# Fitting a nanobody against a PilZ domain helix

A histidine sits midway along a helix of the target, a PilZ domain-containing protein from Sphingomonas, with alanines and an isoleucine on the neighbouring turns. The nanobody variants here address this helix and the loops beside it. All structures are computed, and every verdict on binding comes from a prediction about the interface, not from an experiment.

The target sequence: MSVQPIDAHEQRANLRLTLHAEGRLSEPYAGQHGIELLDISSTGARISTYRRFHTGQTLYLTVDQLRSIKCEVRWSRPGEVGVAFERPLHVAILEHLAAAHRT

The starting nanobody: QVQLVESGGGMVQPGGSLRLSCAASGFTDGNYLMSWVRRAPGKGPEWVSTINSDGSITSYADSVKGRFTISRDNAKNTLYLQMNSLKPEDTALYYCATHNLDDDYFYSHWGQGTQVTVSS

Predicted structure:
Amino acid sequence: MSVQPIDAHEQRANLRLTLHAEGRLSEPYAGQHGIELLDISSTGARISTYRRFHTGQTLYLTVDQLRSIKCEVRWSRPGEVGVAFERPLHVAILEHLAAAHRT
Amino acid sequence: QVQLVESGGGMVQPGGSLRLSCAASGFTDGNYLMSWVRRAPGKGPEWVSTINSDGSITSYADSVKGRFTISRDNAKNTLYLQMNSLKPEDTALYYCATHNLDDDYFYSHWGQGTQVTVSS
């Protein structure tokens, strides 16, 4: 029996984690790039990178054991890109990242 | 197919302890978080605790920190929740759940649940 993901997401909808986690961004058919994840919430992330991207561009984020999270570029500036996830991350995933990357 | 069977629920007095088990089977290749989620009467699901695949990283809801301990035995494919200092507000149906970290989308497989009732 499956529980609807929306119900579980509402418990921690405003949780935002500040962290310094190594990850990768991949562009479809263009390869992968090492990055640093600066913060993350259920709906998006801020990423340190020297690459520039276009607003609306589709990227895939990998951090720790979380692979190929589909996201869309919301803004890009020198050294930094902000992305939104296609689907909100479940609270269990955010709590896992918090545990893995806090002191 | 992933199958999860919870057990170990029951009735206890406030301050008591219970240990829940979740027998898991049918996992394919991949990385799975395992969680305990509970549903109290008249309420939606509440995340309780999560443990990663090798057990090295655990997390807990604030309401259960210091009282509950999550663990797993990968040789037996079994997830555990040790619940101490139980309170009436811990009364709920407890489900074992998984999240497949190889998937772009959140998926949960749930068992049937095991009832925990804490009453004086």

That histidine is the target's His96. Numbering runs sequentially along each chain and follows no antibody scheme. Each design makes one or more swaps in the template, meaning the best design so far.

## The helix face and CDR2

What happens on changing the binder's threonine 50 to methionine, serine 59 to phenylalanine and tyrosine 105 to serine? Thr50 grazes target Ala92, Ser59 rests on Glu95, and Tyr105 lies against Arg87. The design is less likely to bind, by the model, and is set aside. It has no reliable placement, so crowding at the helix is only a guess.

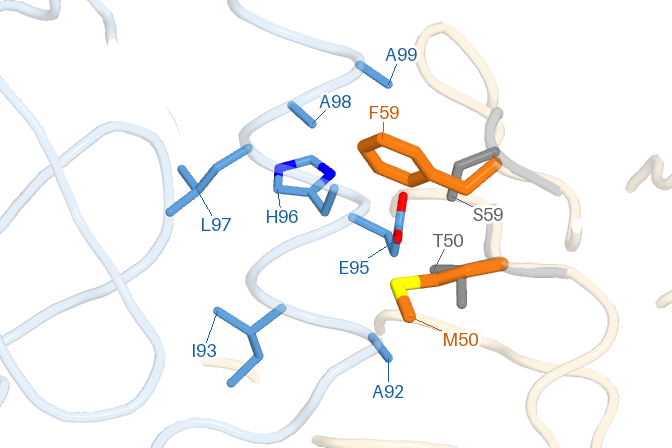
Serine 59 to phenylalanine and threonine 50 to methionine, overlaid on the template's pose near Ala92 and Glu95, with old side chains gray, new ones orange and target residues blue. These views use one predicted model apiece and draw its polar contacts as dashes; the description keeps to bonds found in a majority of the models.

How about serine 35 to leucine, isoleucine 57 to tryptophan and phenylalanine 106 to histidine? Ile57 covers target His96, Ala99 and Ala100, while Ser35 brushes Ala92 and Phe106 skims Pro5, His90 and Ile93. These swaps are predicted to destabilize the complex. No clear pose emerges, perhaps because tryptophan fits poorly where isoleucine sat.

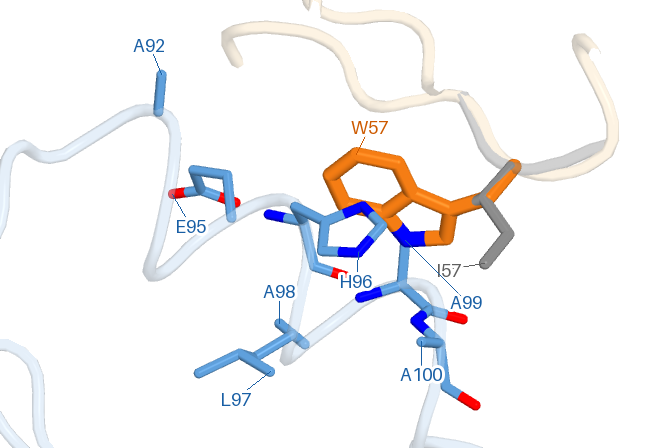
Isoleucine 57 to tryptophan, overlaid on the template's pose beside target His96, Ala99 and Ala100.

## CDR3, CDR1 and the target's loops

What comes of changing aspartate 102 to serine, aspartate 104 to proline and phenylalanine 106 to serine? In CDR3, Asp102 forms a salt bridge with target Arg67, Asp104 just reaches target Tyr60, and Phe106 makes only its glancing contacts. By the model, this design is far more likely to bind, and it becomes the template.

The nanobody shifts, and its Pro45 leaves target Asp7. Pro104 nestles among target Leu66, Ile69, Leu89 and Ile93, with a backbone-to-backbone hydrogen bond to His90. The salt bridge is gone, and Ser106 only brushes Asp7 and His90. A nonpolar ring probably suits this greasy patch better than a carboxylate, though no swap can be credited alone.

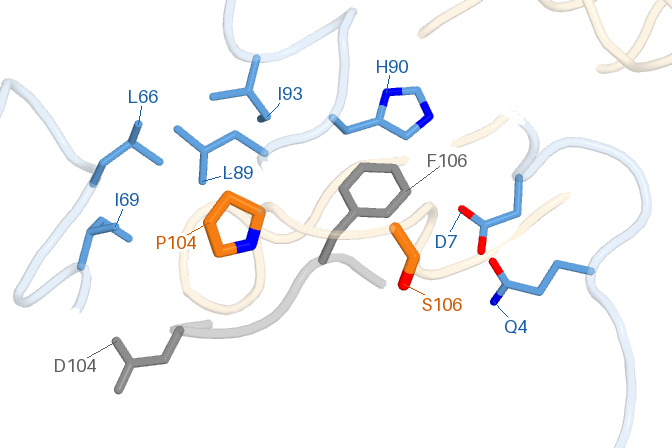
Aspartate 104 to proline and phenylalanine 106 to serine near target Leu66, Ile69 and His90, with the old binder overlaid on the new pose.

Does asparagine 31 to serine matter? This CDR1 residue lightly touches target Gln65. Predicted stability is essentially unchanged, so the template stays. Serine makes the same faint contact, suggesting little depends on it.

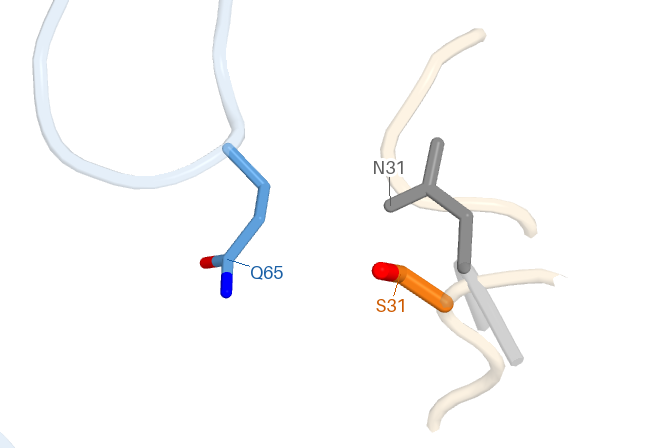
Asparagine 31 to serine beside target Gln65.

## Across the helix and its margins

What about serine 35 to tyrosine, threonine 50 to tyrosine and isoleucine 57 to leucine? The first two graze target Ala92, and Ile57 lies over His96, Ala99 and Ala100. The combination is predicted to destabilize the complex severely. The model cannot place it with confidence, possibly because two aromatic rings lack room near Ala92.

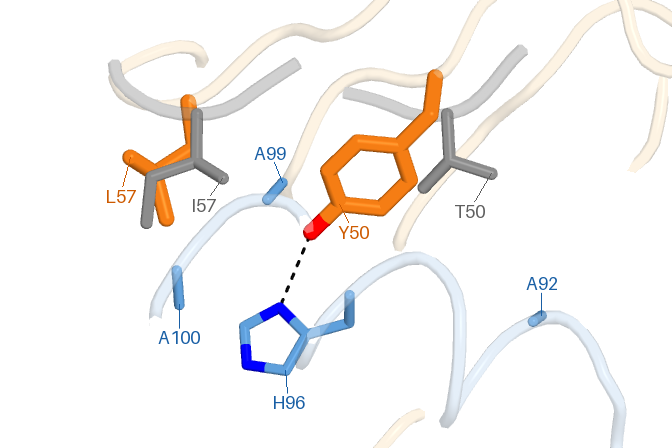
Isoleucine 57 to leucine and threonine 50 to tyrosine near target Ala92, His96 and Ala99.

What does serine 102 to arginine do? Binder Ser102 has no consistent partner on the target. The design is about as likely to bind, by the model, and serine is kept. Arginine finds no partner either, so it probably faces solvent.

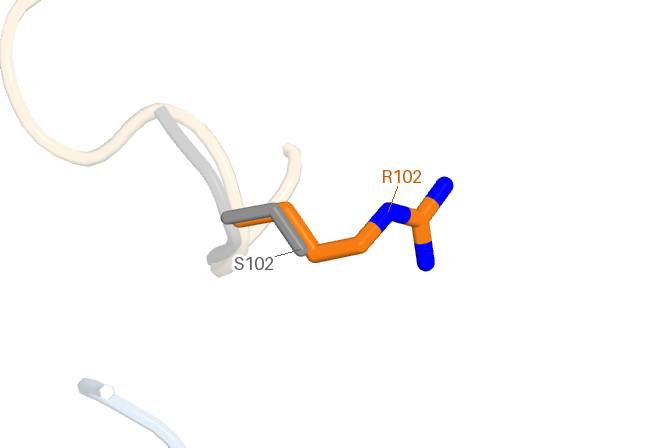
Serine 102 to arginine, with no target residue close enough to draw.

How do leucine 33 to glutamine, threonine 50 to tyrosine and threonine 58 to valine fare? Leu33 leans on target His96, while the threonines skim Ala92 and Ala99, respectively. Binding becomes far less likely, by the model, with no dependable pose. Either a lost nonpolar contact or added bulk could be responsible.

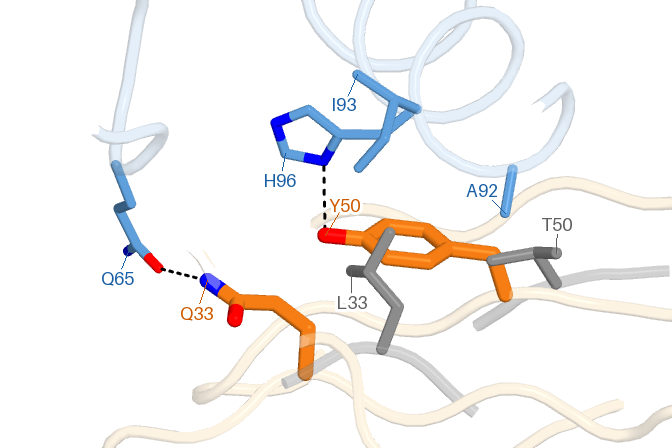
Threonine 50 to tyrosine and leucine 33 to glutamine near target Ala92, Ile93 and His96.

What follows from asparagine 52 to arginine, tyrosine 105 to tryptophan and serine 106 to threonine? Asn52 meets target His96, Tyr105 lies along Arg87 and Leu89, and Ser106 brushes Asp7 and His90. The swaps are predicted to destabilize the complex greatly. Yet Arg52 still meets His96, Trp105 adds target Pro88, and Thr106 hydrogen-bonds to Asp7. The contacts do not explain this result.

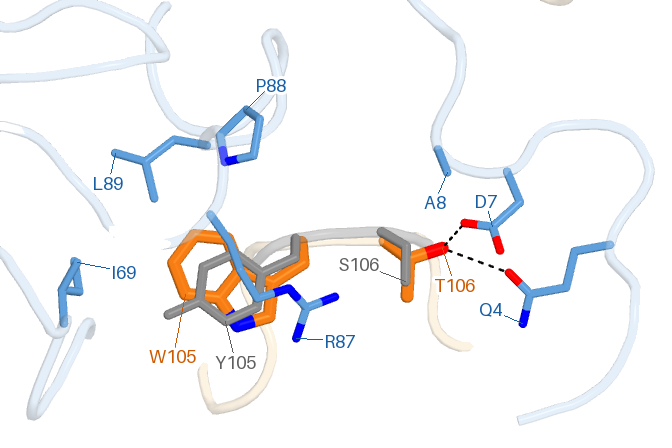
Tyrosine 105 to tryptophan and serine 106 to threonine near target Asp7, Arg87 and Pro88.

What does isoleucine 57 to tyrosine do alone? Ile57 spans target His96, Ala99 and Ala100. The model finds this design much less likely to bind and gives it no trustworthy placement. That shallow surface may favor isoleucine's compact, branched shape.

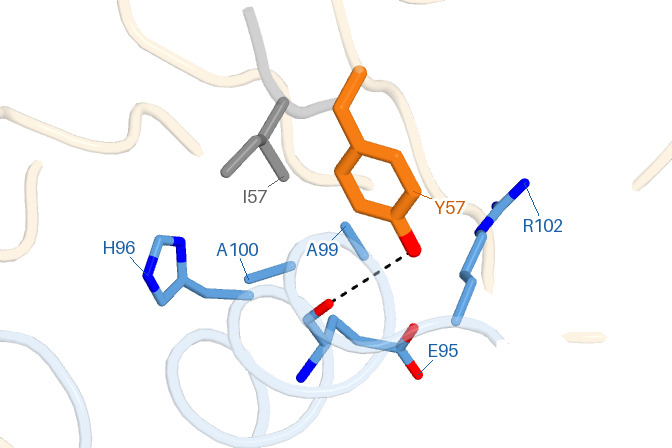
Isoleucine 57 to tyrosine beside target His96, Ala99 and Ala100.

And threonine 50 to methionine by itself? Thr50 hardly reaches target Ala92. The swap is predicted to destabilize the complex strongly. Met50 extends to target Glu95 and His96, and binder Ser59 gains a hydrogen bond to Glu95, but framework Trp47 loses its contact with Ala92. The longer side chain may disturb how the helix seats.

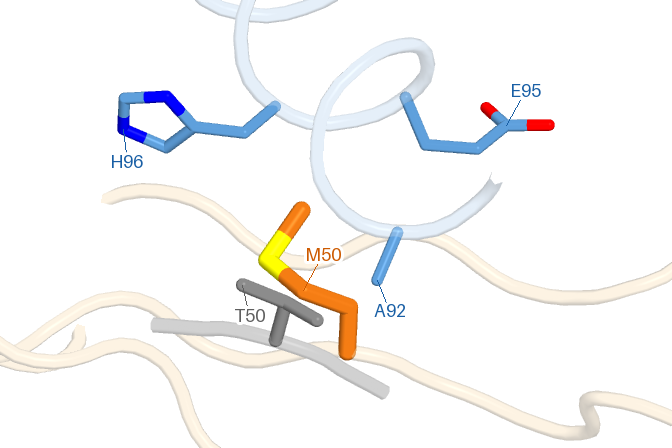
Threonine 50 to methionine near target Ala92, Glu95 and His96.

What of serine 35 to arginine, isoleucine 57 to arginine and tyrosine 107 to lysine? Ser35 and Ile57 face the helix as before, while Tyr107 touches target Ile6 and His90 and makes a backbone hydrogen bond to Gln4. This design is far less likely to bind, by the model. Its pose is uncertain, but long, charged side chains plausibly suit the alanine-rich face poorly.

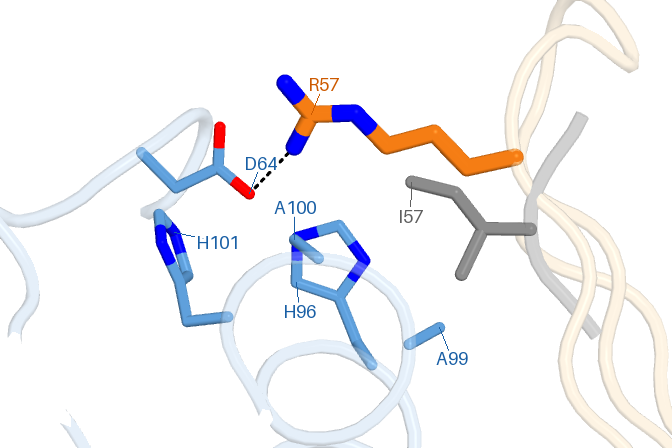
Isoleucine 57 to arginine near target His96, Ala99 and Ala100.

## Around the target's His90 and His96

What changes with proline 104 to tyrosine, serine 106 to glycine and tyrosine 107 to phenylalanine? Pro104 occupies the target's greasy patch, Ser106 grazes Asp7 and His90, and Tyr107 meets Gln4, Ile6 and His90. Predicted stability holds about level, and the template stands.

Tyr104 keeps target Leu66, Ile69, Ile93 and the His90 backbone bond, and adds a hydrogen bond to Arg67's backbone. Phe107 lacks the Gln4 bond, and Gly106 touches little. The patch apparently accepts either ring, though gains and losses could be cancelling.

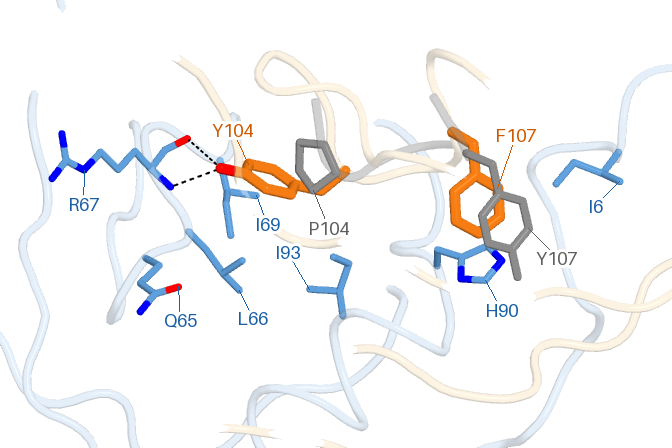
Proline 104 to tyrosine and tyrosine 107 to phenylalanine near target Ile6, Leu66, Arg67 and His90.

How does asparagine 52 to leucine turn out? In CDR2, Asn52 sits against target His96. The swap is predicted to destabilize the complex sharply, leaving no settled pose. Since the design with arginine here also fares badly, a small polar side chain may fit best.

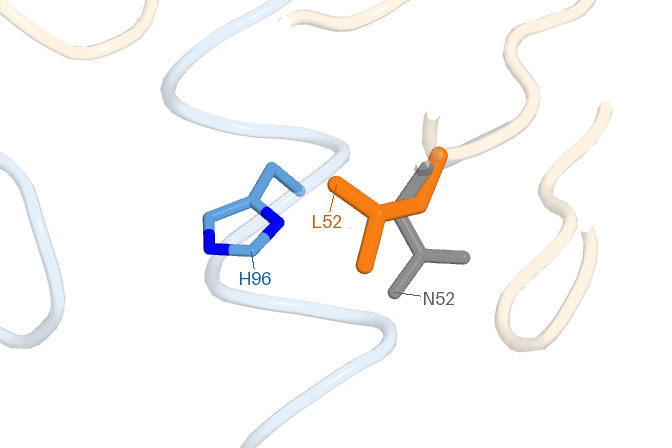
Asparagine 52 to leucine beside target His96.

What is the effect of tyrosine 105 to aspartate? The ring rests on target Arg87 and Leu89. By the model, binding is about equally likely, and tyrosine stays. The pose shifts, leaving Asp105 only skimming target Ser68, Lys70 and Arg87. Binder Leu33 and Leu101 gain target Ile93, and Leu101 forms a backbone bond with Arg67, perhaps offsetting contacts lost at target Ile6, Leu89 and Glu95.

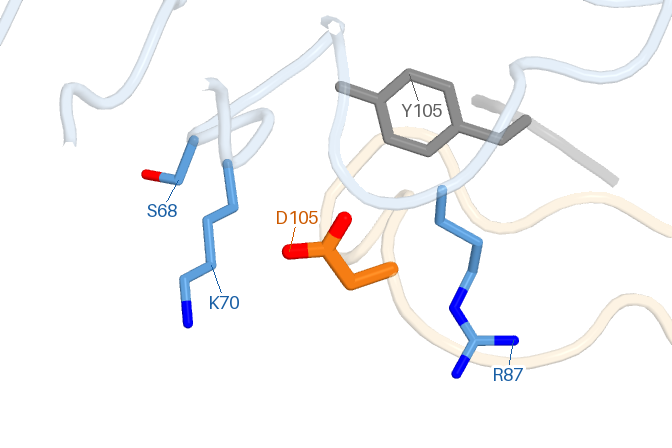
Tyrosine 105 to aspartate near target Ser68, Lys70 and Arg87, with the old binder overlaid on the new pose.

Where does leucine 33 to histidine lead? In CDR1, Leu33 presses on target His96. The design is much less likely to bind, by the model, and cannot be placed reliably. Together with the glutamine design, this suggests a need for a nonpolar side chain.

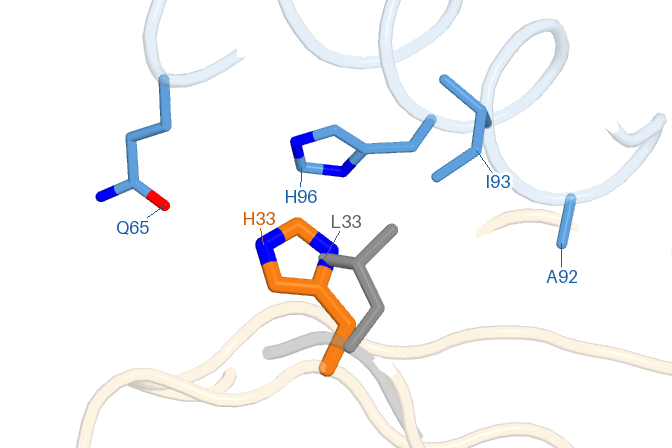
Leucine 33 to histidine, overlaid on the template's pose near target Ile93 and His96.

What about histidine 99 to isoleucine? At the base of CDR3, His99 contacts target His90, Ala92 and Ile93. The swap is predicted to stabilize the complex greatly and is carried forward. Ile99 retains His90 and Ile93, binder Leu33 gains Ile93, and framework Pro45 makes a backbone hydrogen bond to target Gln11. An aliphatic side chain probably matches Ile93 better than a polar ring does.

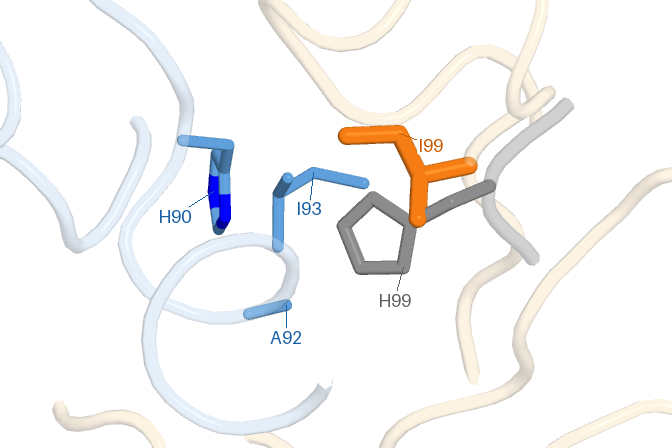
Histidine 99 to isoleucine near target His90, Ala92 and Ile93.

## The whole interface

The best design combines aspartate 102 to serine, aspartate 104 to proline, phenylalanine 106 to serine and histidine 99 to isoleucine. By the model, it is far more likely to bind than the start, and its interface is confidently predicted.

Its sequence: QVQLVESGGGMVQPGGSLRLSCAASGFTDGNYLMSWVRRAPGKGPEWVSTINSDGSITSYADSVKGRFTISRDNAKNTLYLQMNSLKPEDTALYYCATINLSDPYSYSHWGQGTQVTVSS

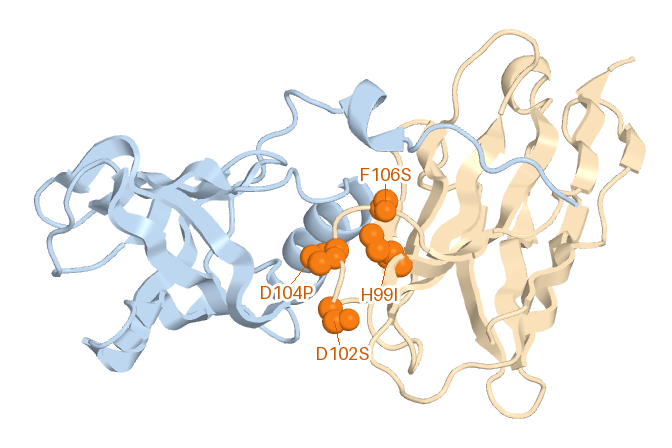
The final complex, with the target pale blue, the binder pale orange and side chains that differ from the start as orange spheres.

The predictions favor nonpolar side chains around the target's Ile93: isoleucine at binder position 99, and at 104 a ring such as proline or tyrosine that covers Leu66 and Ile69 while the backbone bonds to His90. Around target His96, they favor keeping the binder's aliphatic Leu33 and Ile57 and its small, polar Asn52 and Thr50. Binder positions 31, 102 and 105 tolerate the single swaps tried.

The predictions disfavor bulk at binder positions 50 and 57, polar residues at 33 and leucine at 52. Enlarging Ser35 is also suspect, though it is never tested alone. Above all, the modelled helix face seems to reward compact, well-matched side chains over extra reach.